# An antibody Fv against a Thermoprotei DUF4387 protein

A binder at this site has to deal with backbone hydrogen-bonding groups along a strand, charged arginines and the greasy side chains of neighbouring helices, all within a small area. The target is a DUF4387 domain-containing protein from Thermoprotei. Every structure and binding effect here comes from computation, not experiment.

Target sequence: MVKLYEVARVIRTKNAGPFKLTIDIFLNDVNSYMKLKSKLSKELIAKLYNIREELIEGIYFVDSVLGVKITIIKDVPSDDLRCTDVYGAQQHGPLIDLELD

Starting Fv: VH: QVQLVQSGGGLVQPGGSLRVSCAASGFTFTDYYMDWVRQAPGKGFEWVGRSRAKFADYTTEYAASVRGRFTISRHTSEDLLYLELNTVKTEDTAVYFCARVYPGTGGELRFTSENDIWGQGTMVTVSS VL: DIQMTQSPSSVSASVGDRVIITCRASQGINNLLAWYQQKPGRAPRLLIYDASTLQSGVPSRFSGRGSGTEFTLTINSLQPEDFATYYCQQYFSSRTTFGGGTKVEIK

Here is the predicted structure of the unmutated complex.
């Protein structure tokens, strides 16, 4: 079993205005990048974050830097994303343990 | 005052075993990846292996040259990092350094990064 | 593994000279490169990380440049305390690797 933290170089999270969160992931090598690219979907991300799939605005792949950008819309009323660890650096937690195999 | 203070080392025969220790102070030890890096006499540096941080359950990664023979572990309540050298060979003769991996700041978490703090080094000599 | 090649292997220079050390990677590593200084019998000291960012406490006569596969460390106005061996390190891959070193000798 290969975890994302084993094959990623860095995860970055930022608030993009008051209602959006962006998550950037950069991978160590092309093989791991291609595995992640083939596995990521809005459905998967929604399941990991325990949110409605419609809150996933987009997933953008940048092959030249082996990078992925995920944009999530923040739904303030009664959203599971609003648990105690919903802010900046801690919002990448559900992705760290993602299994690629 | 962030520092890494090493102990252990010395002379060991081929096929033998030895443990090198690294004591951390001045920072939250469990939050940092930690590397072991060695330098053979008159040579450059070779990465030996890594202990990941608490979020990754302190899982380890090894260079091919030592995989299956060396073990990295932690005593987390004492802020100690260990390197156990087993089934040693003469080519394992080197100064062994522990080194902290910089984790990033703010909304960034780096899983690969530079070594910002180094221990003083411990000489291990493998000789008949 | 990513191979790191340093040049020159050694250089002799006078106090006040400008010294340039080159590190080349066998594949692109973005800016994920550090420079270290090591004096005999000592642990290495981080000088520069992310190719060009000076570590706290390091004199401004040190600077780094480069991205991709070619990187340089420059010492502007060499001082007697700069006698040392300098190493580059890539951390683009989790299997981090180091250059072979450049020994700087003061005439």
């Amino acid at each position: 079993m290969v975890k994302l933290y084993e094959v990623a170089r860095v995860i970055r999270t930022k608030n993009a205005g008051p209602f959006k969160l962006t998550i950037d992931i950069f991978l160590n090598d092309v093989n791991s990048y291609m595995k992640l690219k083939s596995k990521l979907s809005k459905e998967l991300i929604a399941k990991l974050y325990n949110i409605r799939e419609e809150l996933i605005e987009g997933i953008y792949f940048v092959d030249s830097v082996l990078g992925v950008k995920i944009t999530i819309i923040k739904d303030v009323p009664s959203d599971d994303l609003r648990c105690t660890d919903v802010y900046g650096a801690q919002q990448h937690g559900p992705l760290i343990d993602l299994e690629l195999d | 005052q962030v520092q890494l203070v090493q102990s252990g080392g010395g002379l060991v025969q081929p096929g033998g075993s030895l443990r090198v220790s690294c004591a951390a102070s001045g920072f939250t030890f469990t939050d940092y990846y930690m590397d072991w890096v060695r330098q053979a006499p008159g040579k450059g540096f070779e990465w030996v292996g890594r202990s990941r941080a608490k979020f990754a359950d302190y899982t380890t990664e090894y260079a091919a040259s030592v995989r299956g023979r060396f073990t990295i572990s932690r005593h987390t309540s004492e802020d100690l990092l260990y390197l156990e050298l087993n089934t040693v060979k003469t080519e394992d003769t080197a100064v062994y350094f522990c080194a902290r991996v910089y984790p990033g700041t703010g909304g960034e978490l780096r899983f690969t990064s530079e070594n910002d703090i180094w221990g003083q080094g411990t000489m291990v000599t493998v000789s008949s | 593994d990513i191979q790191m090649t340093q040049s020159p292997s050694s250089v002799s220079a006078s106090v006040g000279d400008r010294v340039i050390i080159t590190c080349r990677a066998s594949q692109g590593i973005n800016n994920l490169l550090a420079w270290y200084q090591q004096k005999p019998g000592r642990a290495p000291r981080l000088l520069i990380y992310d190719a060009s960012t000076l570590q706290s406490g390091v004199p401004s006569r040190f600077s780094g440049r480069g991205s991709g596969t070619e990187f340089t460390l420059t010492i502007n106005s060499l001082q007697p305390e700069d006698f040392a061996t300098y190493y580059c390190q890539q951390y683009f891959s989790s299997r981090t690797t180091f250059g072979g070193g450049t020994k700087v000798e003061i005439k």

Numbering runs sequentially along each chain, without an antibody scheme. Each mutant is built on and compared with the reference, the best design so far. Its changes carry forward only if it becomes the reference.

## CDR-H2 and the target helices

Heavy R52→N + F55→Y alters two residues that rest on target Y5, with heavy F55 also reaching target I96. Engagement with the target likely fades sharply. No reliable binding mode emerges. The shorter asparagine or the added hydroxyl may spoil the packing, but this mutant cannot separate them.

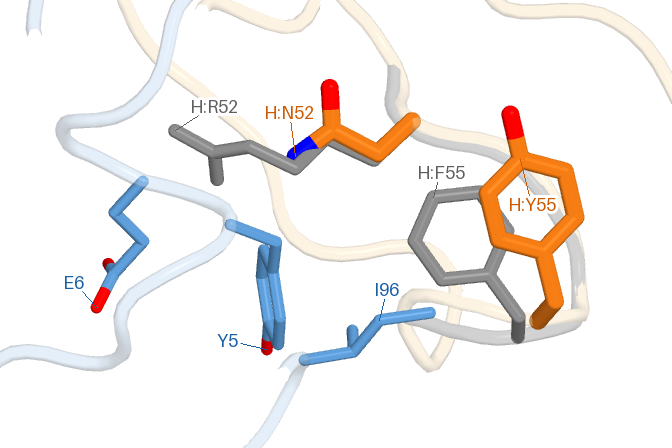
Heavy R52→N + F55→Y overlaid on the reference pose near target Y5, E6 and I96, with old side chains gray, new ones orange and target residues blue. Only one of the repeated predictions is pictured each time, with dashes for its possible hydrogen bonds; a bond that most other predictions lack is treated as absent in the text.

Heavy T59→V replaces a residue that only grazes target Y5. For predicted binding, the change is very harmful, and the complex becomes uncertain. So faint a contact does not explain this, although the threonine hydroxyl might support the loop.

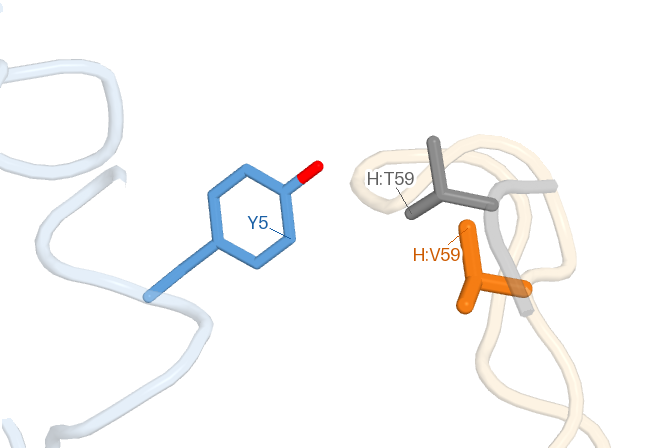
Heavy T59→V beside target Y5.

## CDR-H3 and the target strand

Heavy E108 lies against target V10 and R12 and forms a salt bridge with R12. Heavy F111 nestles among target Y5, A8, R9, V10 and I11, its backbone hydrogen-bonded to that of R9. With heavy E108→F + F111→G, predicted binding is far down against the reference. The mutant has no dependable pose. It gives up a charge pair and a well-packed ring together, and either loss could matter.

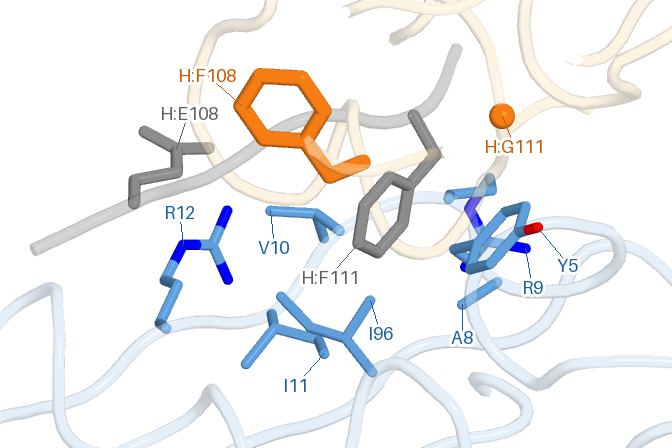
Heavy E108→F + F111→G overlaid on the reference pose, with target Y5, A8 to R12 and I96.

Heavy F111→E puts an acid in the place of that same ring. The mutant is expected to fall far short of the reference in binding. Its placement is unresolved, probably because a carboxylate is costly to bury among largely nonpolar groups, even with target R9 nearby.

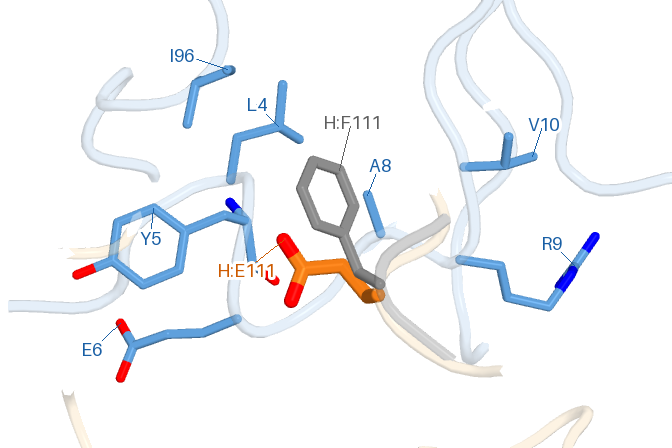
Heavy F111→E overlaid on the reference pose, among target residues including Y5, R9 and V10.

Heavy G107→P changes a residue whose backbone hydrogen-bonds to the backbone of target T13. Of mutant and reference, the mutant is predicted to bind more weakly. The hydrogen bond survives, but the pose shifts, suggesting that proline's ring restricts the loop's fit.

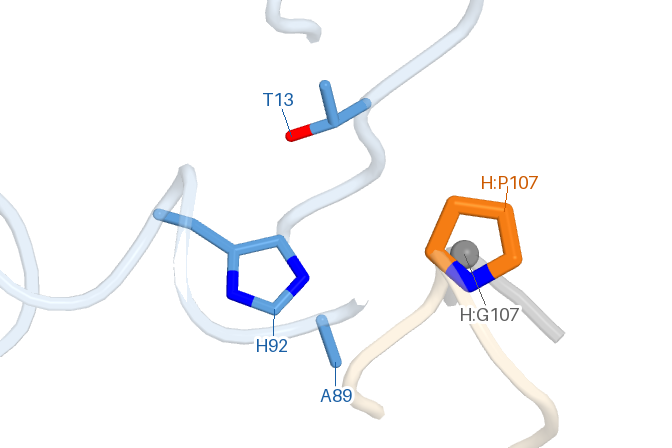
Heavy G107→P near target T13, A89 and H92.

## The flanks of the interface

Heavy R52→L swaps the arginine lying on target Y5 for a branched hydrocarbon. One would expect this mutant to bind much more weakly than the reference. No clear pose is found. Arginine can lay both its long chain and its flat, charged tip against an aromatic ring, which neither leucine nor the earlier asparagine reproduces.

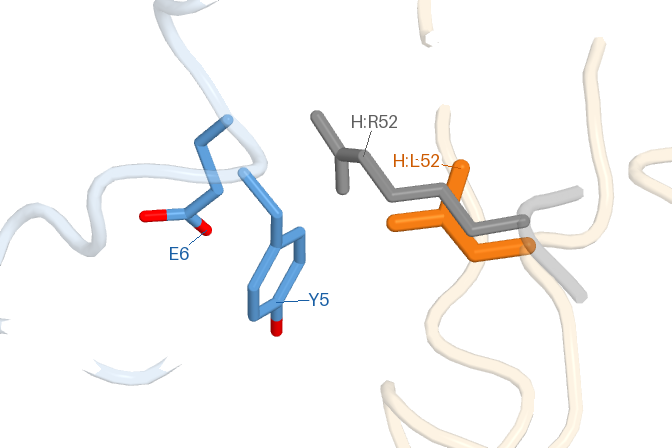
Heavy R52→L near target Y5 and E6.

Heavy E114→Y changes a CDR-H3 residue with no lasting target contact. Engagement likely intensifies, and this mutant becomes the reference. The tyrosine makes no consistent contact either, so the gain may be indirect, through loop support or the removal of a negative charge.

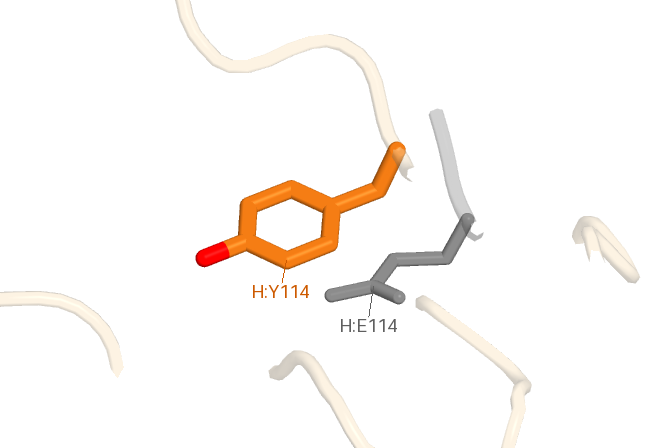
Heavy E114→Y, with no target residue close enough to draw.

Light L32→K replaces a CDR-L1 leucine that brushes target R9. The modelled effect on binding is severely harmful. The complex is poorly defined, plausibly because the lysine brings a positive charge close to that arginine.

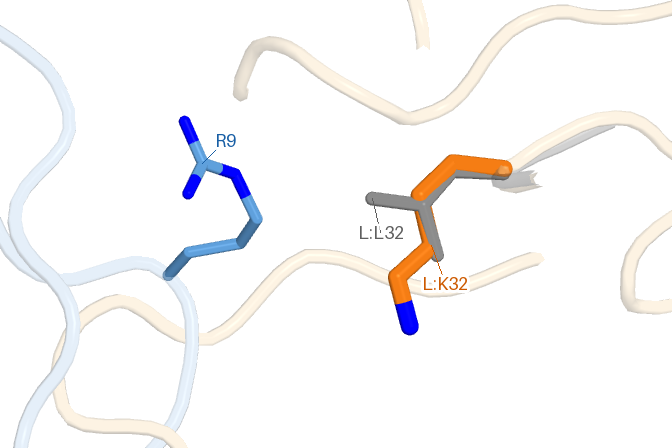
Light L32→K overlaid on the reference pose beside target R9.

## Along the CDR-H3 loop

Heavy F111→N puts a small amide in place of the ring, which in this reference touches target I96 as well as Y5 and A8 to I11. Predicted binding drops steeply. No trustworthy pose remains. Asparagine is neutral, so the trouble with glutamate probably goes beyond charge to the loss of broad nonpolar packing.

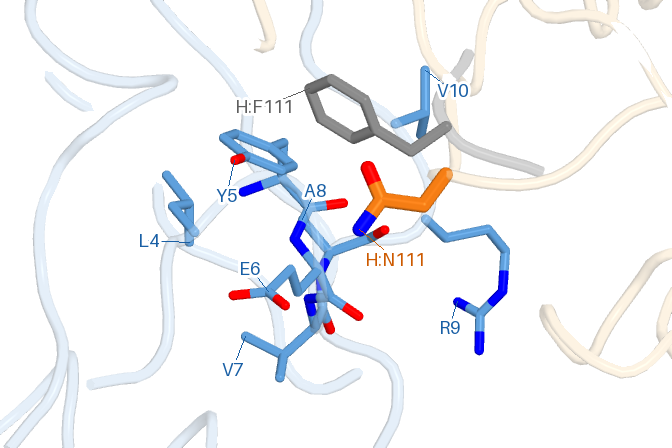
Heavy F111→N overlaid on the reference pose, with target L4 to V10.

Heavy G107→D adds an acidic side chain at the backbone contact with target T13. The mutant is expected to roughly equal the reference in binding, and the glycine stays. The hydrogen bond persists and the aspartate adds no contact. Evidently a side chain can fit here, which points to proline's particular geometry as the earlier problem.

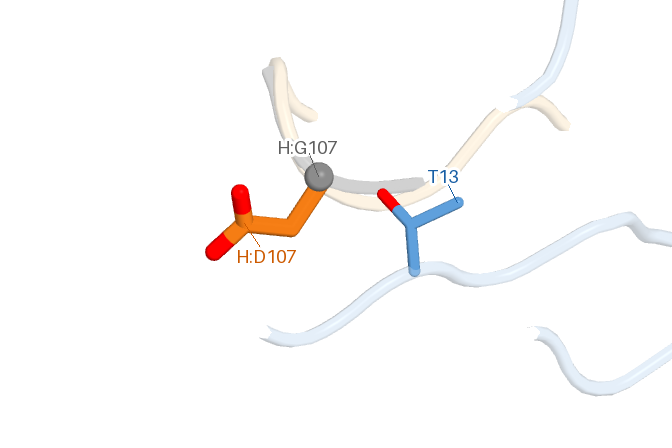
Heavy G107→D beside target T13.

Heavy F111→H offers a different aromatic ring to the patch between target Y5, I11 and I96. Against the reference, the mutant is predicted to bind far more weakly. It finds no convincing pose. Histidine is smaller and more polar than phenylalanine, so aromaticity alone seems insufficient.

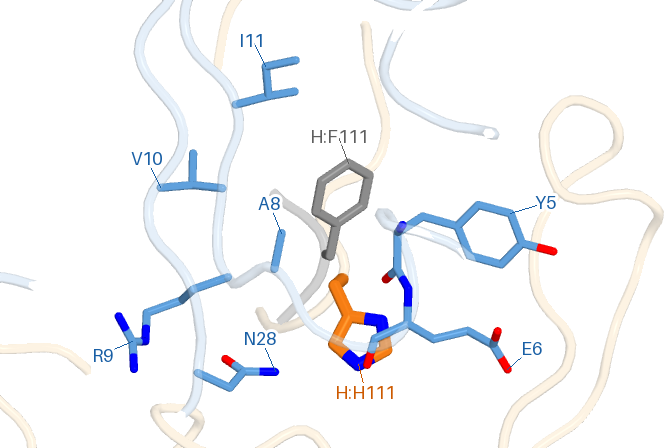
Heavy F111→H overlaid on the reference pose, among target residues including Y5, R9 and I11.

Heavy P103→K replaces a proline that makes no regular contact with the target. One would expect tighter binding from this mutant, which becomes the reference. The lysine also has no persistent partner on the target. Contacts leave the gain unexplained, though a freer backbone could help the loop settle.

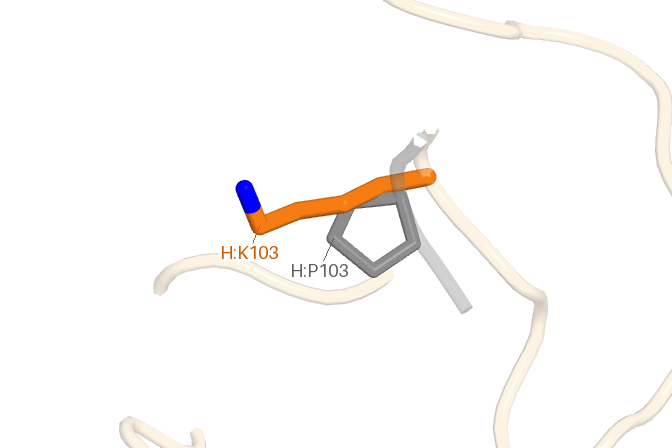
Heavy P103→K, with no target residue within drawing range.

Heavy F111→I + T112→Y changes both the phenylalanine and its neighbour, which leans on target R9 and shares a backbone hydrogen bond with it. Engagement likely falls away sharply. The binding mode is undetermined. Isoleucine may fill the ring's space poorly, or tyrosine may crowd target R9, and the two effects cannot be told apart.

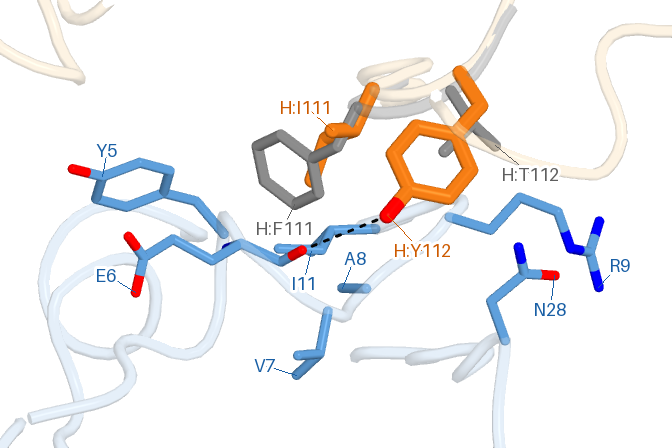
Heavy F111→I + T112→Y, with target residues including Y5, R9, I11 and N28.

## Around target R9 and Y5

Heavy A56→V + light F92→Y enlarges two residues, the first touching target Y5 and the second, in CDR-L3, target R9. The pair is harmful to predicted binding. Both new residues keep those partners, but heavy F55 loses its packing on target Y5 and heavy F111 loses target I96. Added bulk may nudge the interface apart, though neither change can be singled out.

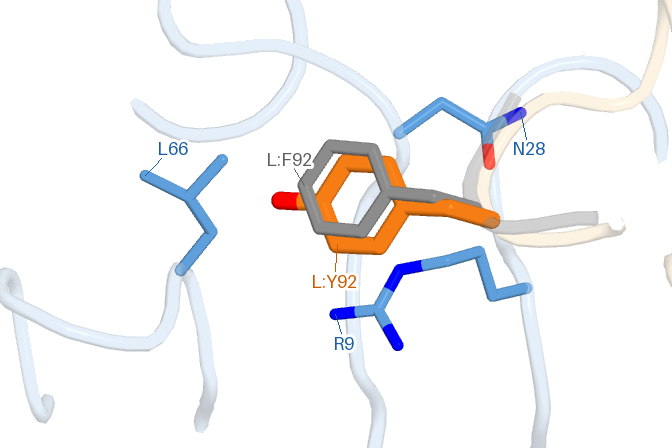
Light F92→Y near target R9, N28 and L66.

Light N30→Q + F92→G lengthens a residue that skims target R9 and removes the ring that lies against it. Predicted binding is up, and the mutant becomes the reference. Both new residues touch target R9 only lightly. Light L32 now packs against that arginine, while heavy T112 stops doing so. Removing the ring may let the arginine settle toward the leucine, but the credit belongs to the pair.

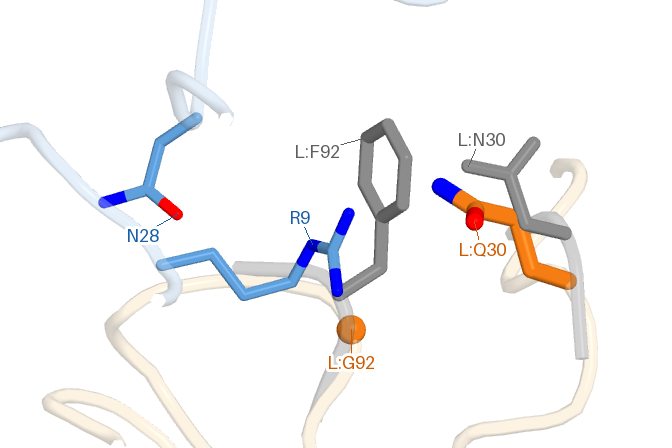
Light N30→Q + F92→G near target R9 and N28.

## The heavy-chain contact surface

Heavy F111→G, this time alone, strips away the side chain that contacts target Y5 and A8 to I11. The mutant is expected to bind far less well than the reference. No credible pose is left. Glycine can still make backbone hydrogen bonds, so the ring's packing appears necessary, and its loss could account for the earlier result with heavy E108→F + F111→G.

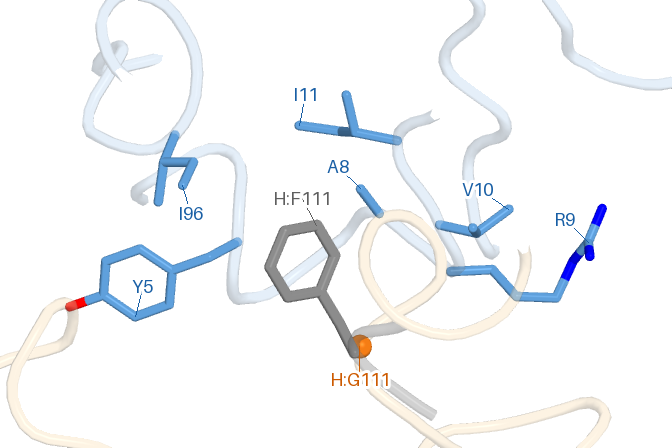
Heavy F111→G overlaid on the reference pose, with target Y5, A8 to I11 and I96.

Heavy R52→W sets a large aromatic where the arginine meets target Y5. Next to the reference, this mutant is a much weaker predicted binder. Its position on the target is uncertain. With small polar, aliphatic and aromatic replacements all faring badly, arginine's combination of reach, flexibility and charge is probably what suits this spot.

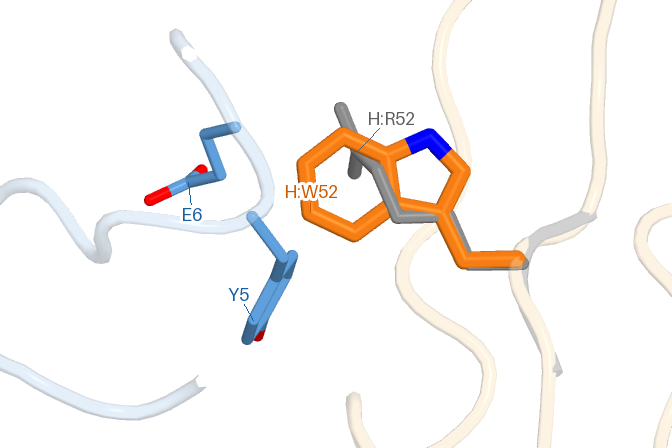
Heavy R52→W overlaid on the reference pose near target Y5 and E6.

Heavy E108→D shortens by one carbon the acid that packs on target V10 and R12 and pairs with the latter's charge. One would expect weaker binding than the reference shows. Aspartate keeps the salt bridge and the packing on target R12 but loses target V10. Glutamate's extra methylene therefore seems to supply useful nonpolar contact.

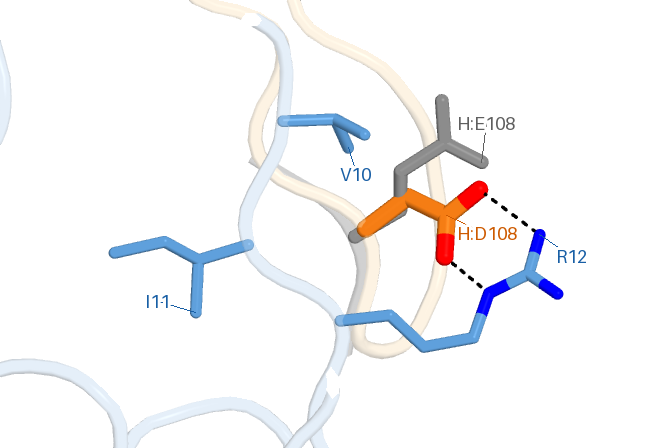
Heavy E108→D beside target V10, I11 and R12.

## What the target wants from a binder

The best design carries heavy P103→K + E114→Y and light N30→Q + F92→G. It is predicted to bind far better than the starting Fv, with a confidently modelled interface.

Final Fv: VH: QVQLVQSGGGLVQPGGSLRVSCAASGFTFTDYYMDWVRQAPGKGFEWVGRSRAKFADYTTEYAASVRGRFTISRHTSEDLLYLELNTVKTEDTAVYFCARVYKGTGGELRFTSYNDIWGQGTMVTVSS VL: DIQMTQSPSSVSASVGDRVIITCRASQGIQNLLAWYQQKPGRAPRLLIYDASTLQSGVPSRFSGRGSGTEFTLTINSLQPEDFATYYCQQYGSSRTTFGGGTKVEIK

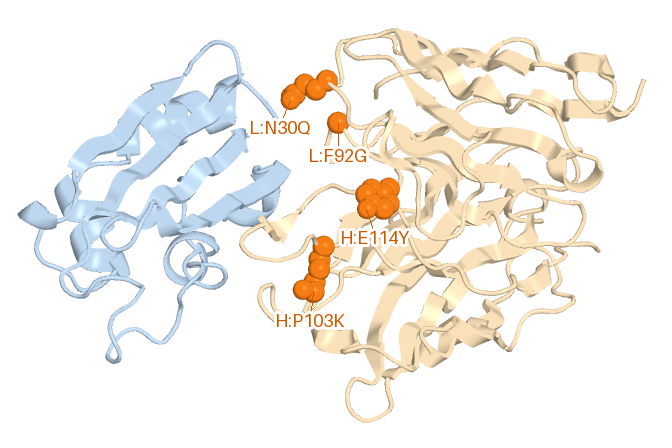
The final complex, with the target pale blue, the binder pale orange and side chains that differ from the start as orange spheres.

The predictions favor a CDR-H3 that follows the target strand, with backbone hydrogen bonds from heavy G107 to target T13, heavy L109 to target I11, and heavy F111 and T112 to target R9. Heavy 111 calls for phenylalanine's broad nonpolar ring, and heavy 108 for an acid long enough to pair with target R12 while covering V10. Heavy L109 adds hydrophobic packing on target H92 and I96. Around target Y5, the favored arrangement keeps heavy R52, F55 and A56, with heavy T59 nearby, while light L32 gives target R9 an uncharged surface.

The predictions argue against small or polar residues at heavy 111, replacing heavy R52, valine at heavy 59, proline at heavy 107, lysine at light 32, and enlarging heavy 56 and light 92 together. The computed gains come from leaving the core intact and changing its surroundings: CDR-H3 positions without steady target contact, and the light-chain edge beside target R9.